Engineer: The target is a DUF1806 domain-containing protein from Bacillales, and the binder is an antibody Fv.

The target sequence is: MKPIVKDAVQQSLEQFLNQPVYIHLETTTGAYSAHRDPNNMTVVAYIRNAKVKYSQAKIKGQGPFRVGLKSEDGWIYAEGLTDFTIDENGALLLAGYLPGGKLAISLQISTDPFPV

The starting heavy and light chains are: VH: EVQLQQSGPELVQPGASVKISCKTSGYSSTVKAIHWVKQSHGKSLEWIGGIEVKKGETSYKQSFKDKATLTVDKSSSTAYMELNSLTSEDSAVYYCATLHFNYWGQGTLVTVSA VL: DILLTQSPAILSVSPGERVSFSCRASQSVLSFLHWFQQRINGSPRLLIEYGKLRESGIPSRFSGSGSGTDFTLTINSVESEDIADYYCQQNRFLPWTFGSGTKLEIK

Here is the predicted structure of the unmutated complex.
Amino acid sequence: MKPIVKDAVQQSLEQFLNQPVYIHLETTTGAYSAHRDPNNMTVVAYIRNAKVKYSQAKIKGQGPFRVGLKSEDGWIYAEGLTDFTIDENGALLLAGYLPGGKLAISLQISTDPFPV
Amino acid sequence: EVQLQQSGPELVQPGASVKISCKTSGYSSTVKAIHWVKQSHGKSLEWIGGIEVKKGETSYKQSFKDKATLTVDKSSSTAYMELNSLTSEDSAVYYCATLHFNYWGQGTLVTVSA
Amino acid sequence: DILLTQSPAILSVSPGERVSFSCRASQSVLSFLHWFQQRINGSPRLLIEYGKLRESGIPSRFSGSGSGTDFTLTINSVESEDIADYYCQQNRFLPWTFGSGTKLEIK
């Protein structure tokens, strides 16, 4: 993972426009709360391999960043993004790391399904 | 890590054709695209074109559209570039590289001589 | 086509000196400019992506800066192994283009 270069992420988002893609979106803020207070419920919400088609996409901010994807009737939204990679298969992998390196959010987009 | 292995040097006559191979291997078994680059002796690098592996879609620099043909064989993980109607100006080292230009083949020397 | 003008054509420096390579684009390439090293008889080696991001395994003495039309590659303390040709490359617009290169020599 590398620090986000906004132009590179924006270009990659646009390469996925108007075609079926697979989305992984995950939050881990509940895990942070559980580590601080063992009586807190760990809340992990994620989507794995949801198939979507989006017609608009934008990355905004100066760090941390946010990404919005507009589908026909809705939006996919991720904030707190700090790092990216575009892998050799062309998948866009976005992550938001807290100070100290703990993962807080992940958004991944691919034309191929993600493994399990 | 991805590795790109190119076919060996070619010595060919003017007017002939040559087909250069570029086999991908390593831990990452799938690459999105293979690009081809020409370097004439003592000169800079020149992008020839690229091929998207999954769909076989190609993009060429205009000056190479009638010179080069890019193909891919997914079953062998091998990309090919065919150069036709060779002249002495086609004598160069030809490289293949991955989408991000972070992995390069070793180069294939093509020499066109009478 | 985007013309990348590299200057100077040749840099001749002593070991341990700081050296800077210039690349100017004929129009804005945003952050889509990358730097390569090519040693004699070698394949190009990616050094810097997107004007500033050092590739894995590249020594920290290499750094990059700039965006838009003006880009700089810097070696903060040149070593003898840095003798090579250096190229910038843009991939914002097709056809993708390389600069003419700068040769680094050690006195």
């Amino acid at each position: 993972m590398k620090p986000i270069v906004k132009d590179a992420v924006q270009q990659s988002l646009e390469q996925f426009l108007n075609q079926p893609v697979y989305i992984h979106l995950e939050t881990t803020t509940g895990a942070y709360s559980a580590h601080r207070d063992p009586n807190n419920m760990t809340v992990v919400a994620y989507i794995r391999n949801a198939k979507v088609k989006y017609s608009q996409a934008k990355i905004k901010g100066q760090g941390p960043f946010r990404v919005g994807l507009k589908s026909e009737d809705g939006w996919i939204y991720a904030e707190g993004l700090t790092d990216f990679t575009i892998d050799e298969n062309g998948a866009l992998l976005l992550a938001g790391y807290l100070p100290g390196g703990k993962l807080a959010i992940s958004l991944q987009i691919s034309t191929d399904p993600f493994p399990v | 890590e991805v590795q790109l292995q190119q076919s060996g040097p070619e010595l060919v006559q003017p007017g002939a054709s040559v087909k250069i191979s570029c086999k991908t291997s390593g831990y990452s078994s799938t690459v999105k695209a293979i690009h081809w680059v020409k370097q004439s002796h003592g000169k800079s690098l020149e992008w020839i074109g690229g091929i998207e592996v999954k769909k076989g879609e190609t993009s060429y620099k205009q000056s190479f559209k009638d010179k080069a043909t890019l193909t891919v064989d997914k079953s062998s993980s091998t990309a090919y570039m065919e150069l036709n109607s060779l002249t002495s100006e086609d004598s160069a080292v030809y490289y293949c590289a991955t989408l991000h230009f972070n992995y390069w083949g070793q180069g294939t020397l093509v020499t066109v001589s009478a | 086509d985007i013309l990348l003008t590299q200057s100077p054509a040749i840099l001749s420096v002593s070991p341990g000196e700081r050296v800077s390579f210039s690349c100017r684009a004929s129009q804005s390439v945003l952050s889509f400019l990358h730097w390569f090293q090519q040693r004699i008889n070698g394949s190009p080696r990616l050094l810097i992506e997107y004007g500033k991001l050092r590739e894995s395994g590249i020594p920290s003495r290499f750094s990059g800066s700039g965006s838009g039309t003006d880009f700089t590659l810097t070696i903060n303390s040149v070593e003898s192994e840095d003798i090579a040709d250096y190229y910038c490359q843009q991939n914002r617009f097709l056809p993708w283009t390389f600069g003419s290169g700068t040769k680094l020599e050690i006195k």

What does the site look like?

Analyst: Numbering sequentially along each chain, the light chain faces target Lys2 and Val5, a helix bearing Asp7, Ala8 and Gln11, and strand residue Phe84. The heavy chain meets target Ile86 on that strand and loop residues Glu88, Asn89 and Asp112. All structures and outcomes here are computed predictions about the interface, not measurements.

Engineer: What does light Leu30Glu do in CDR-L1?

Analyst: It ranks better and becomes the parent sequence, the baseline for comparison. Leucine rests against target Asp7, whereas glutamate puts a like charge near it. That would normally be unfavorable, so the contacts don't explain the gain.

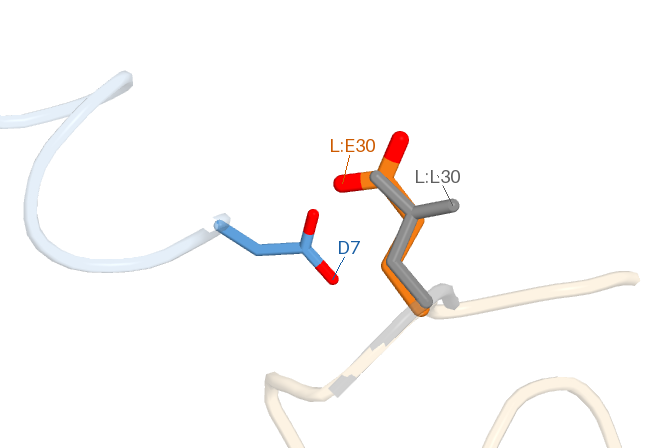
Light Leu30Glu beside target Asp7, with the old side chain gray, the new one orange and target residues blue. Dashes in these pictures mark polar contacts in a single prediction; the text goes by what most predictions agree on, which may be fewer bonds.

Engineer: And next door, light Ser31Lys?

Analyst: It ranks far worse. Serine hydrogen-bonds to target Asp7 through both backbone and side chain, while the lysine candidate has no reliable predicted placement. Lysine complements the charge but may be too long for such a close fit.

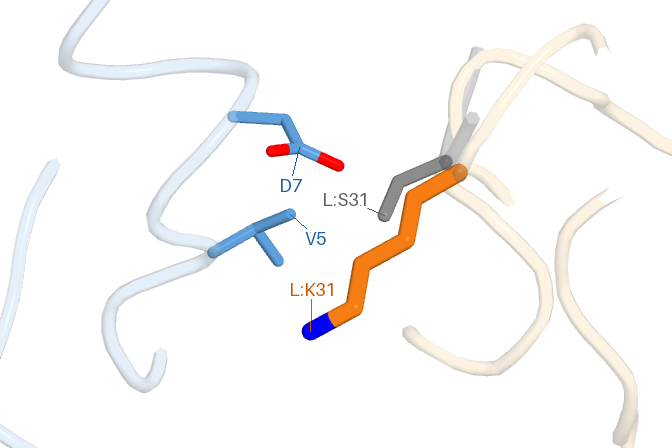
Light Ser31Lys laid onto the parent's pose, with target Val5 and Asp7.

Engineer: How about heavy Tyr103His, in CDR-H3?

Analyst: It is predicted to be tolerated, with no real gain, so tyrosine stays. Tyrosine lies against target Glu88 and the smaller histidine only grazes it, suggesting that this contact matters little.

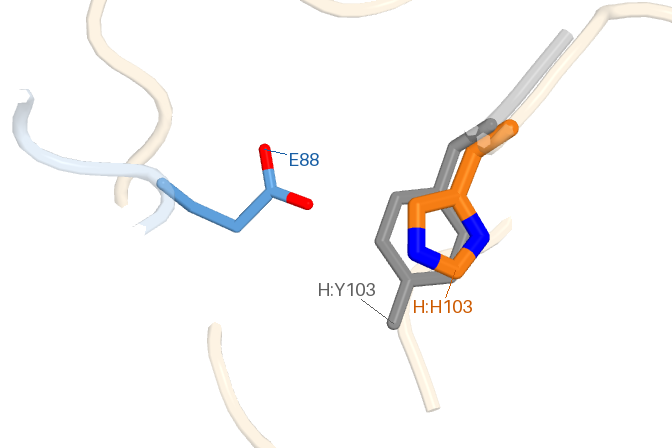
Heavy Tyr103His with target Glu88.

Engineer: In the same loop, what about heavy Leu99Phe?

Analyst: The predicted effect is positive, and the mutation is carried forward. Leucine just brushes target Glu88 and Gly90, while phenylalanine settles against both and reaches Ile86. The larger ring probably fills spare room. Heavy Lys32 also gains a hydrogen bond to target Gln15.

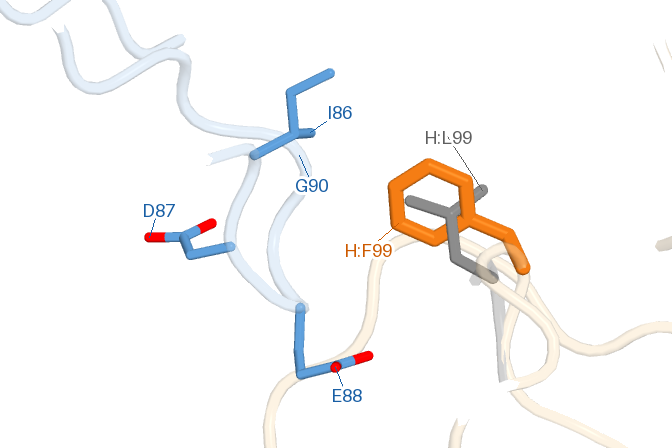
Heavy Leu99Phe with target Ile86, Asp87, Glu88 and Gly90.

Engineer: What happens with heavy Phe99Ser plus light Glu49Leu, a framework mutation?

Analyst: That candidate ranks worse. Serine keeps none of the ring's contacts steadily, and leucine cannot replace the salt bridge to target Lys2. Light Glu55 also loses its bridge to Lys2, and heavy His100 its hydrogen bond to the target Ile86 backbone. New hydrogen bonds from heavy Tyr27 and light Arg54 apparently don't compensate. Neither mutation can be blamed alone.

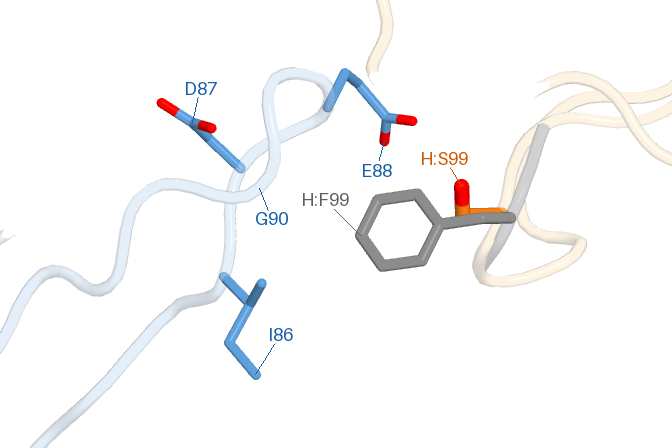
Heavy Phe99Ser with target Ile86, Asp87, Glu88 and Gly90.

Engineer: Does heavy Thr30Asn, in CDR-H1, make a difference?

Analyst: It ranks about the same and isn't kept. Both small polar side chains only skim target Glu88 and Asn89, as expected at the edge of an interface.

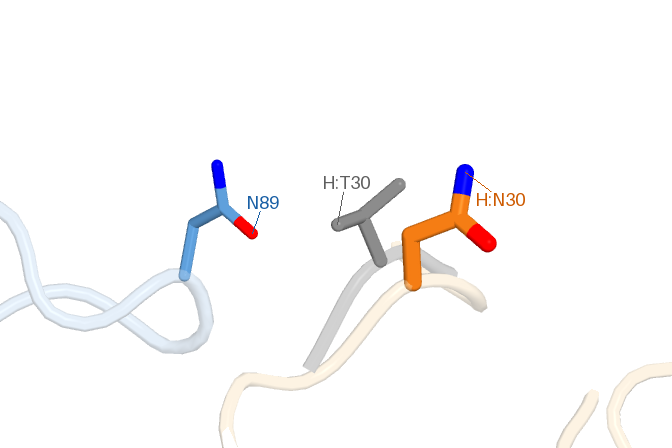
Heavy Thr30Asn with target Asn89.

Engineer: And heavy Phe99Pro with light Leu53Gln, in CDR-L2?

Analyst: The predicted effect is strongly negative. In the parent sequence, phenylalanine covers target Ile86, Glu88 and Gly90, and leucine contacts Lys2, Pro3, Val5 and Phe84. The candidate cannot be placed with confidence. Proline might distort CDR-H3, and glutamine might suit the largely nonpolar patch poorly, but the two aren't separated.

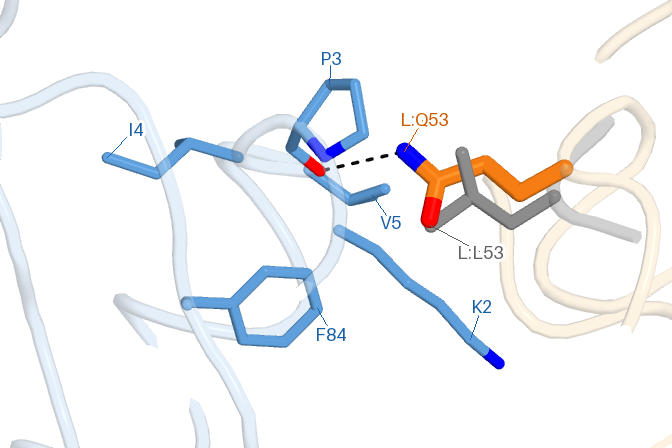
Light Leu53Gln with target Lys2, Pro3, Ile4, Val5 and Phe84.

Engineer: What about light Phe32Trp, in CDR-L1, together with light Leu53Trp?

Analyst: The pair is predicted to be severely damaging. Phenylalanine sits against target Asp7, Ala8 and Gln11, and leucine against the patch around Val5. With the tryptophans, no dependable binding arrangement emerges. Either bulky ring, or both, could crowd the interface.

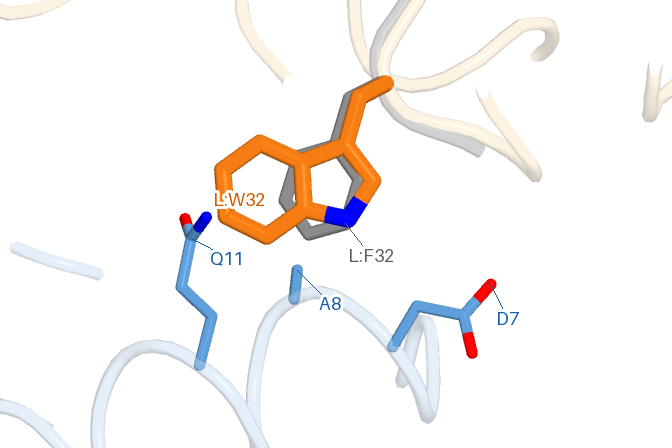
Light Phe32Trp laid onto the parent's pose, with target Asp7, Ala8 and Gln11.

Engineer: How does heavy Lys32Gln fare in CDR-H1?

Analyst: It ranks far worse. Glutamine keeps the backbone hydrogen bond with target Glu88 and the contact with Gly90, but loses lysine's bond to Gln15 and its contact with Asn89. The binder shifts, and heavy Asn102 lets go of target Glu88. Lysine's length or charge may help seat the heavy chain on this acidic target.

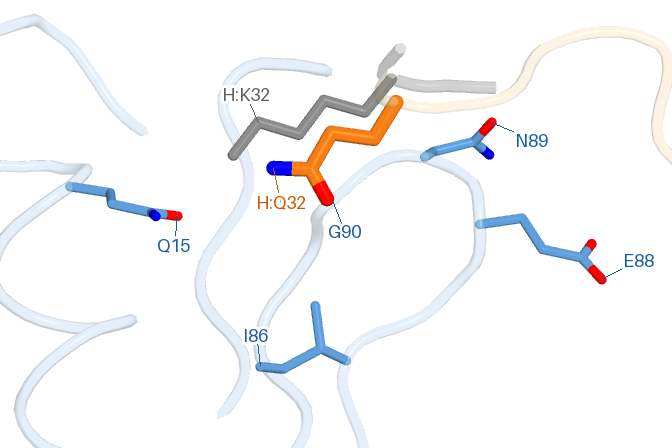
Heavy Lys32Gln with target Gln15, Ile86, Glu88, Asn89 and Gly90.

Engineer: What does light Glu49His do?

Analyst: Its predicted effect is strongly negative. Glutamate forms a salt bridge with target Lys2, whereas the histidine candidate's position on the target is uncertain. Neither histidine nor the earlier leucine supplies a negative charge, so that pairing probably matters.

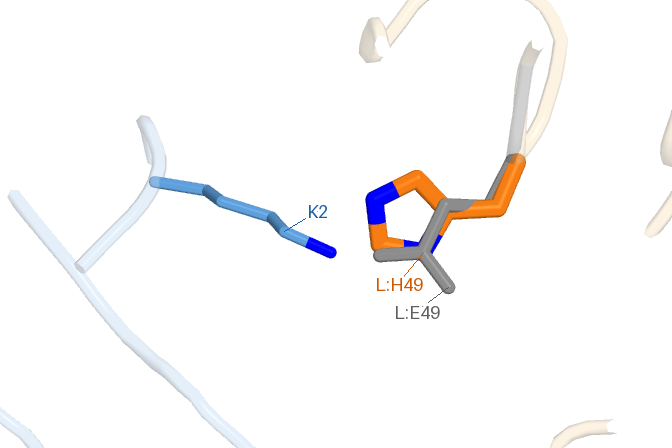
Light Glu49His laid onto the parent's pose, with target Lys2.

Engineer: And light Glu30Ile combined with light Tyr50Met, in CDR-L2?

Analyst: This candidate ranks far worse. Glutamate lies near target Asp7, and tyrosine covers Val5, Ala8 and Phe84. After the mutations the binder docks differently, with isoleucine against target His24 and methionine against Met1. Losing the aromatic contact may unseat it, though either mutation could be responsible.

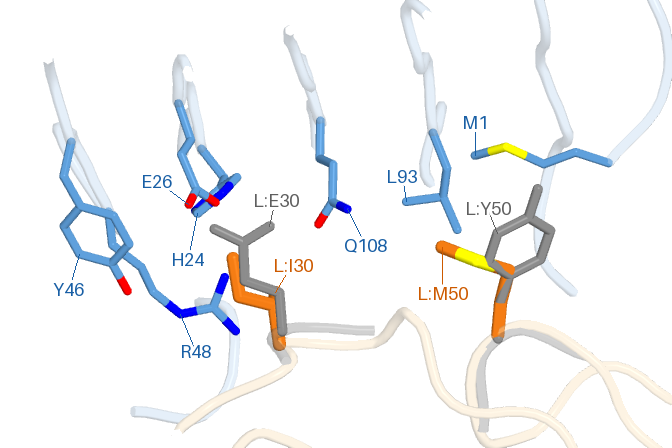
Light Tyr50Met and Glu30Ile, with the parent laid onto the candidate's pose, near target Met1, His24, Glu26, Tyr46, Arg48, Leu93 and Gln108.

Engineer: Back in CDR-H3, what about heavy Thr98Glu?

Analyst: It is predicted to be damaging. Threonine lightly touches target Glu88, while glutamate makes no lasting contact. Heavy His100 gains a hydrogen bond to the target Asp87 backbone, but heavy Asn102 and Tyr103 both lose hold of Glu88. Repulsion between the glutamates is a plausible cause.

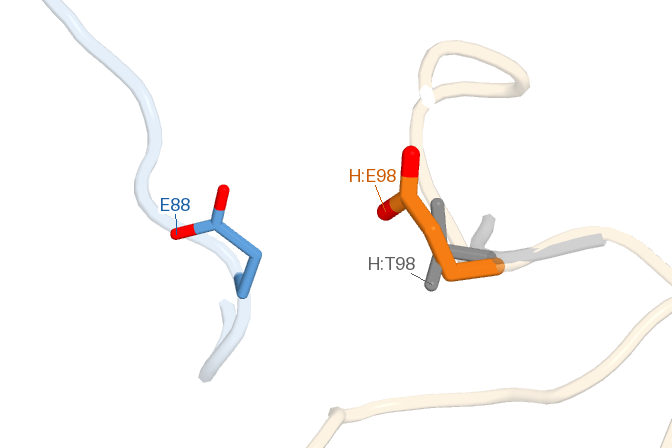
Heavy Thr98Glu with target Glu88.

Engineer: And heavy Tyr103Trp?

Analyst: The predicted effect is neutral, so the parent sequence stands. Tryptophan trades tyrosine's packing against target Glu88 for a hydrogen bond to it, seemingly an even exchange.

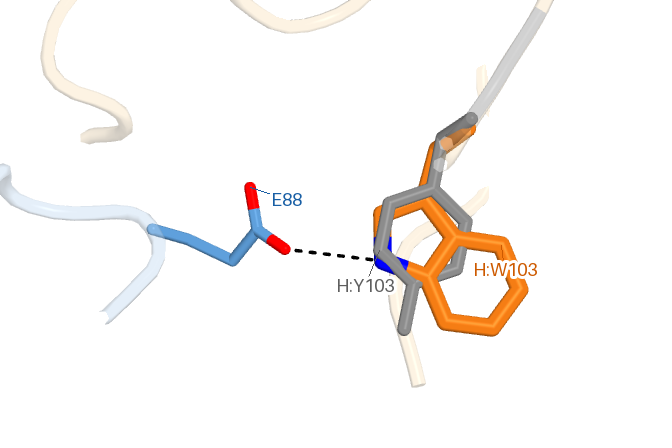
Heavy Tyr103Trp with target Glu88.

Engineer: How does light Phe32Tyr compare?

Analyst: It ranks far worse. Only a hydroxyl is added to the ring that meets target Asp7, Ala8 and Gln11, yet the complex can no longer be modelled convincingly. There may be no room for a larger or more polar group against the helix, which also fits the tryptophan candidate.

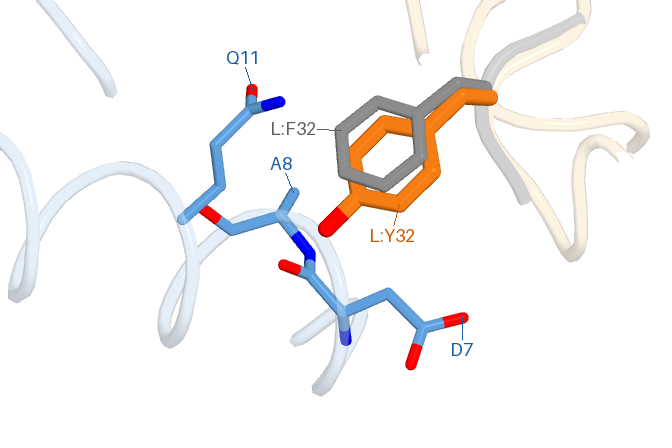
Light Phe32Tyr laid onto the parent's pose, with target Asp7, Ala8 and Gln11.

Engineer: What about light Ser31His?

Analyst: It is predicted to be severely damaging. Serine's hydrogen bonds to target Asp7 give way to an uncertain docking. As with lysine, the likely trouble is bulk where a small hydroxyl fits.

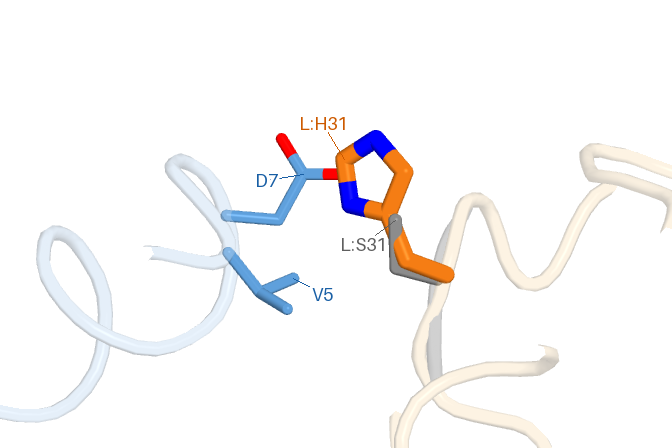
Light Ser31His laid onto the parent's pose, with target Val5 and Asp7.

Engineer: What does heavy Tyr103His do now that heavy Phe99 is present?

Analyst: Again it ranks about the same and isn't kept. This time histidine hydrogen-bonds to target Glu88 in place of tyrosine's packing. The position seems indifferent among these rings.

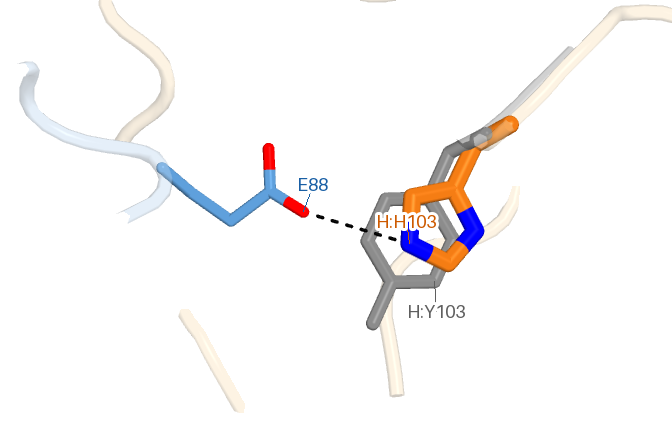
Heavy Tyr103His with target Glu88.

Engineer: And heavy Thr98Ser with heavy His100Asn, both in CDR-H3?

Analyst: The pair is predicted to be advantageous and becomes the parent sequence. Serine hydrogen-bonds to target Glu88, which threonine only brushes. Asparagine keeps histidine's bond to the target Ile86 backbone, moves its packing from Ile86 to Glu88, and bonds to Glu88 through its own backbone, as heavy Phe99 now does too. Phe99 loses contact with Ile86, and heavy Lys32 with target Gln15 and Gly90. The richer bonding around Glu88 probably outweighs those losses, but the credit belongs to the pair.

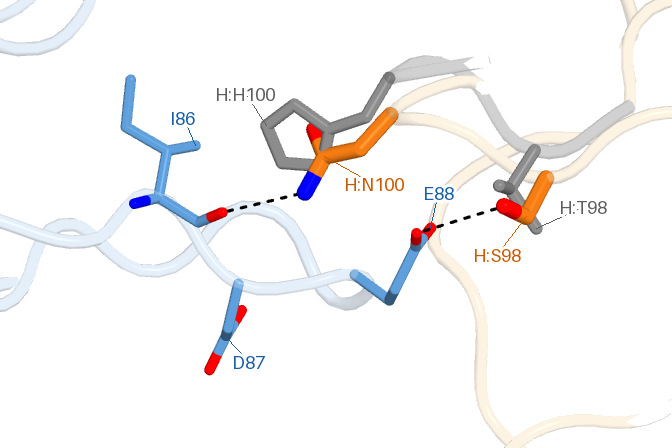
Heavy His100Asn and Thr98Ser with target Ile86, Asp87 and Glu88.

Engineer: What about heavy Lys32Ser?

Analyst: It ranks worse. Serine preserves lysine's backbone bond with target Glu88 and its contact with Asn89, and even adds a hydrogen bond to the Glu88 backbone. The contacts don't explain the drop, although serine, like glutamine, removes a positive charge near acidic residues.

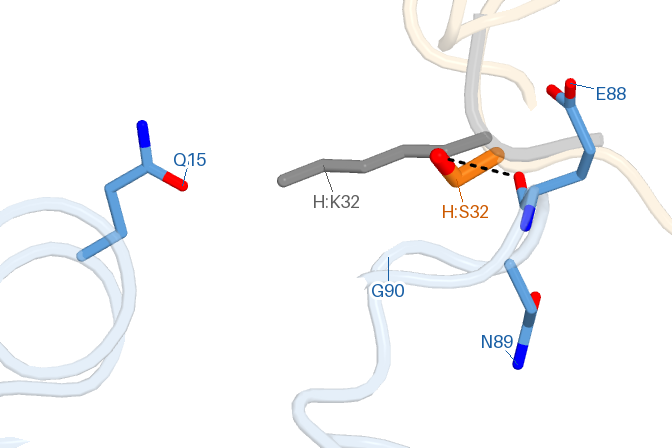
Heavy Lys32Ser with target Gln15, Glu88, Asn89 and Gly90.

Engineer: Which design is best overall?

Analyst: The one carrying light Leu30Glu and heavy Thr98Ser, Leu99Phe and His100Asn. It ranks far better than the start, and its interface is predicted with confidence.

Its sequences are: VH: EVQLQQSGPELVQPGASVKISCKTSGYSSTVKAIHWVKQSHGKSLEWIGGIEVKKGETSYKQSFKDKATLTVDKSSSTAYMELNSLTSEDSAVYYCASFNFNYWGQGTLVTVSA VL: DILLTQSPAILSVSPGERVSFSCRASQSVESFLHWFQQRINGSPRLLIEYGKLRESGIPSRFSGSGSGTDFTLTINSVESEDIADYYCQQNRFLPWTFGSGTKLEIK

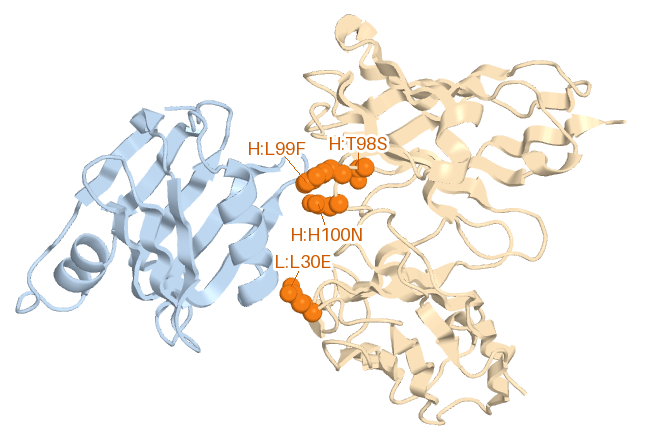
The whole final complex, with the target pale blue, the binder pale orange and side chains that differ from the start as orange spheres.

Engineer: So what does this target want from a binder?

Analyst: On the heavy chain, the predictions favor surrounding target Glu88 with hydrogen bonds, using the small polar pair Ser98 and Asn100 and the CDR-H3 backbone, with an aromatic Phe99 between them. They also favor lysine at heavy 32. Heavy Lys54 pairs with target Asp112, though it is never varied, while heavy 30 and 103 accept the substitutions tried.

On the light chain, they favor a small Ser31 bonding to target Asp7, a plain Phe32 ring against the helix, and an acidic Glu49 facing target Lys2, joined by Glu55. Glu30 is preferred for unclear reasons. Light Tyr50 and Leu53 cover the nonpolar patch at target Val5 and Phe84 and look worth keeping, though each is only changed alongside another mutation.

The predictions argue against larger side chains at light 31 and 32, removing the charge at light 49 or heavy 32, and placing an acid at heavy 98 beside target Glu88.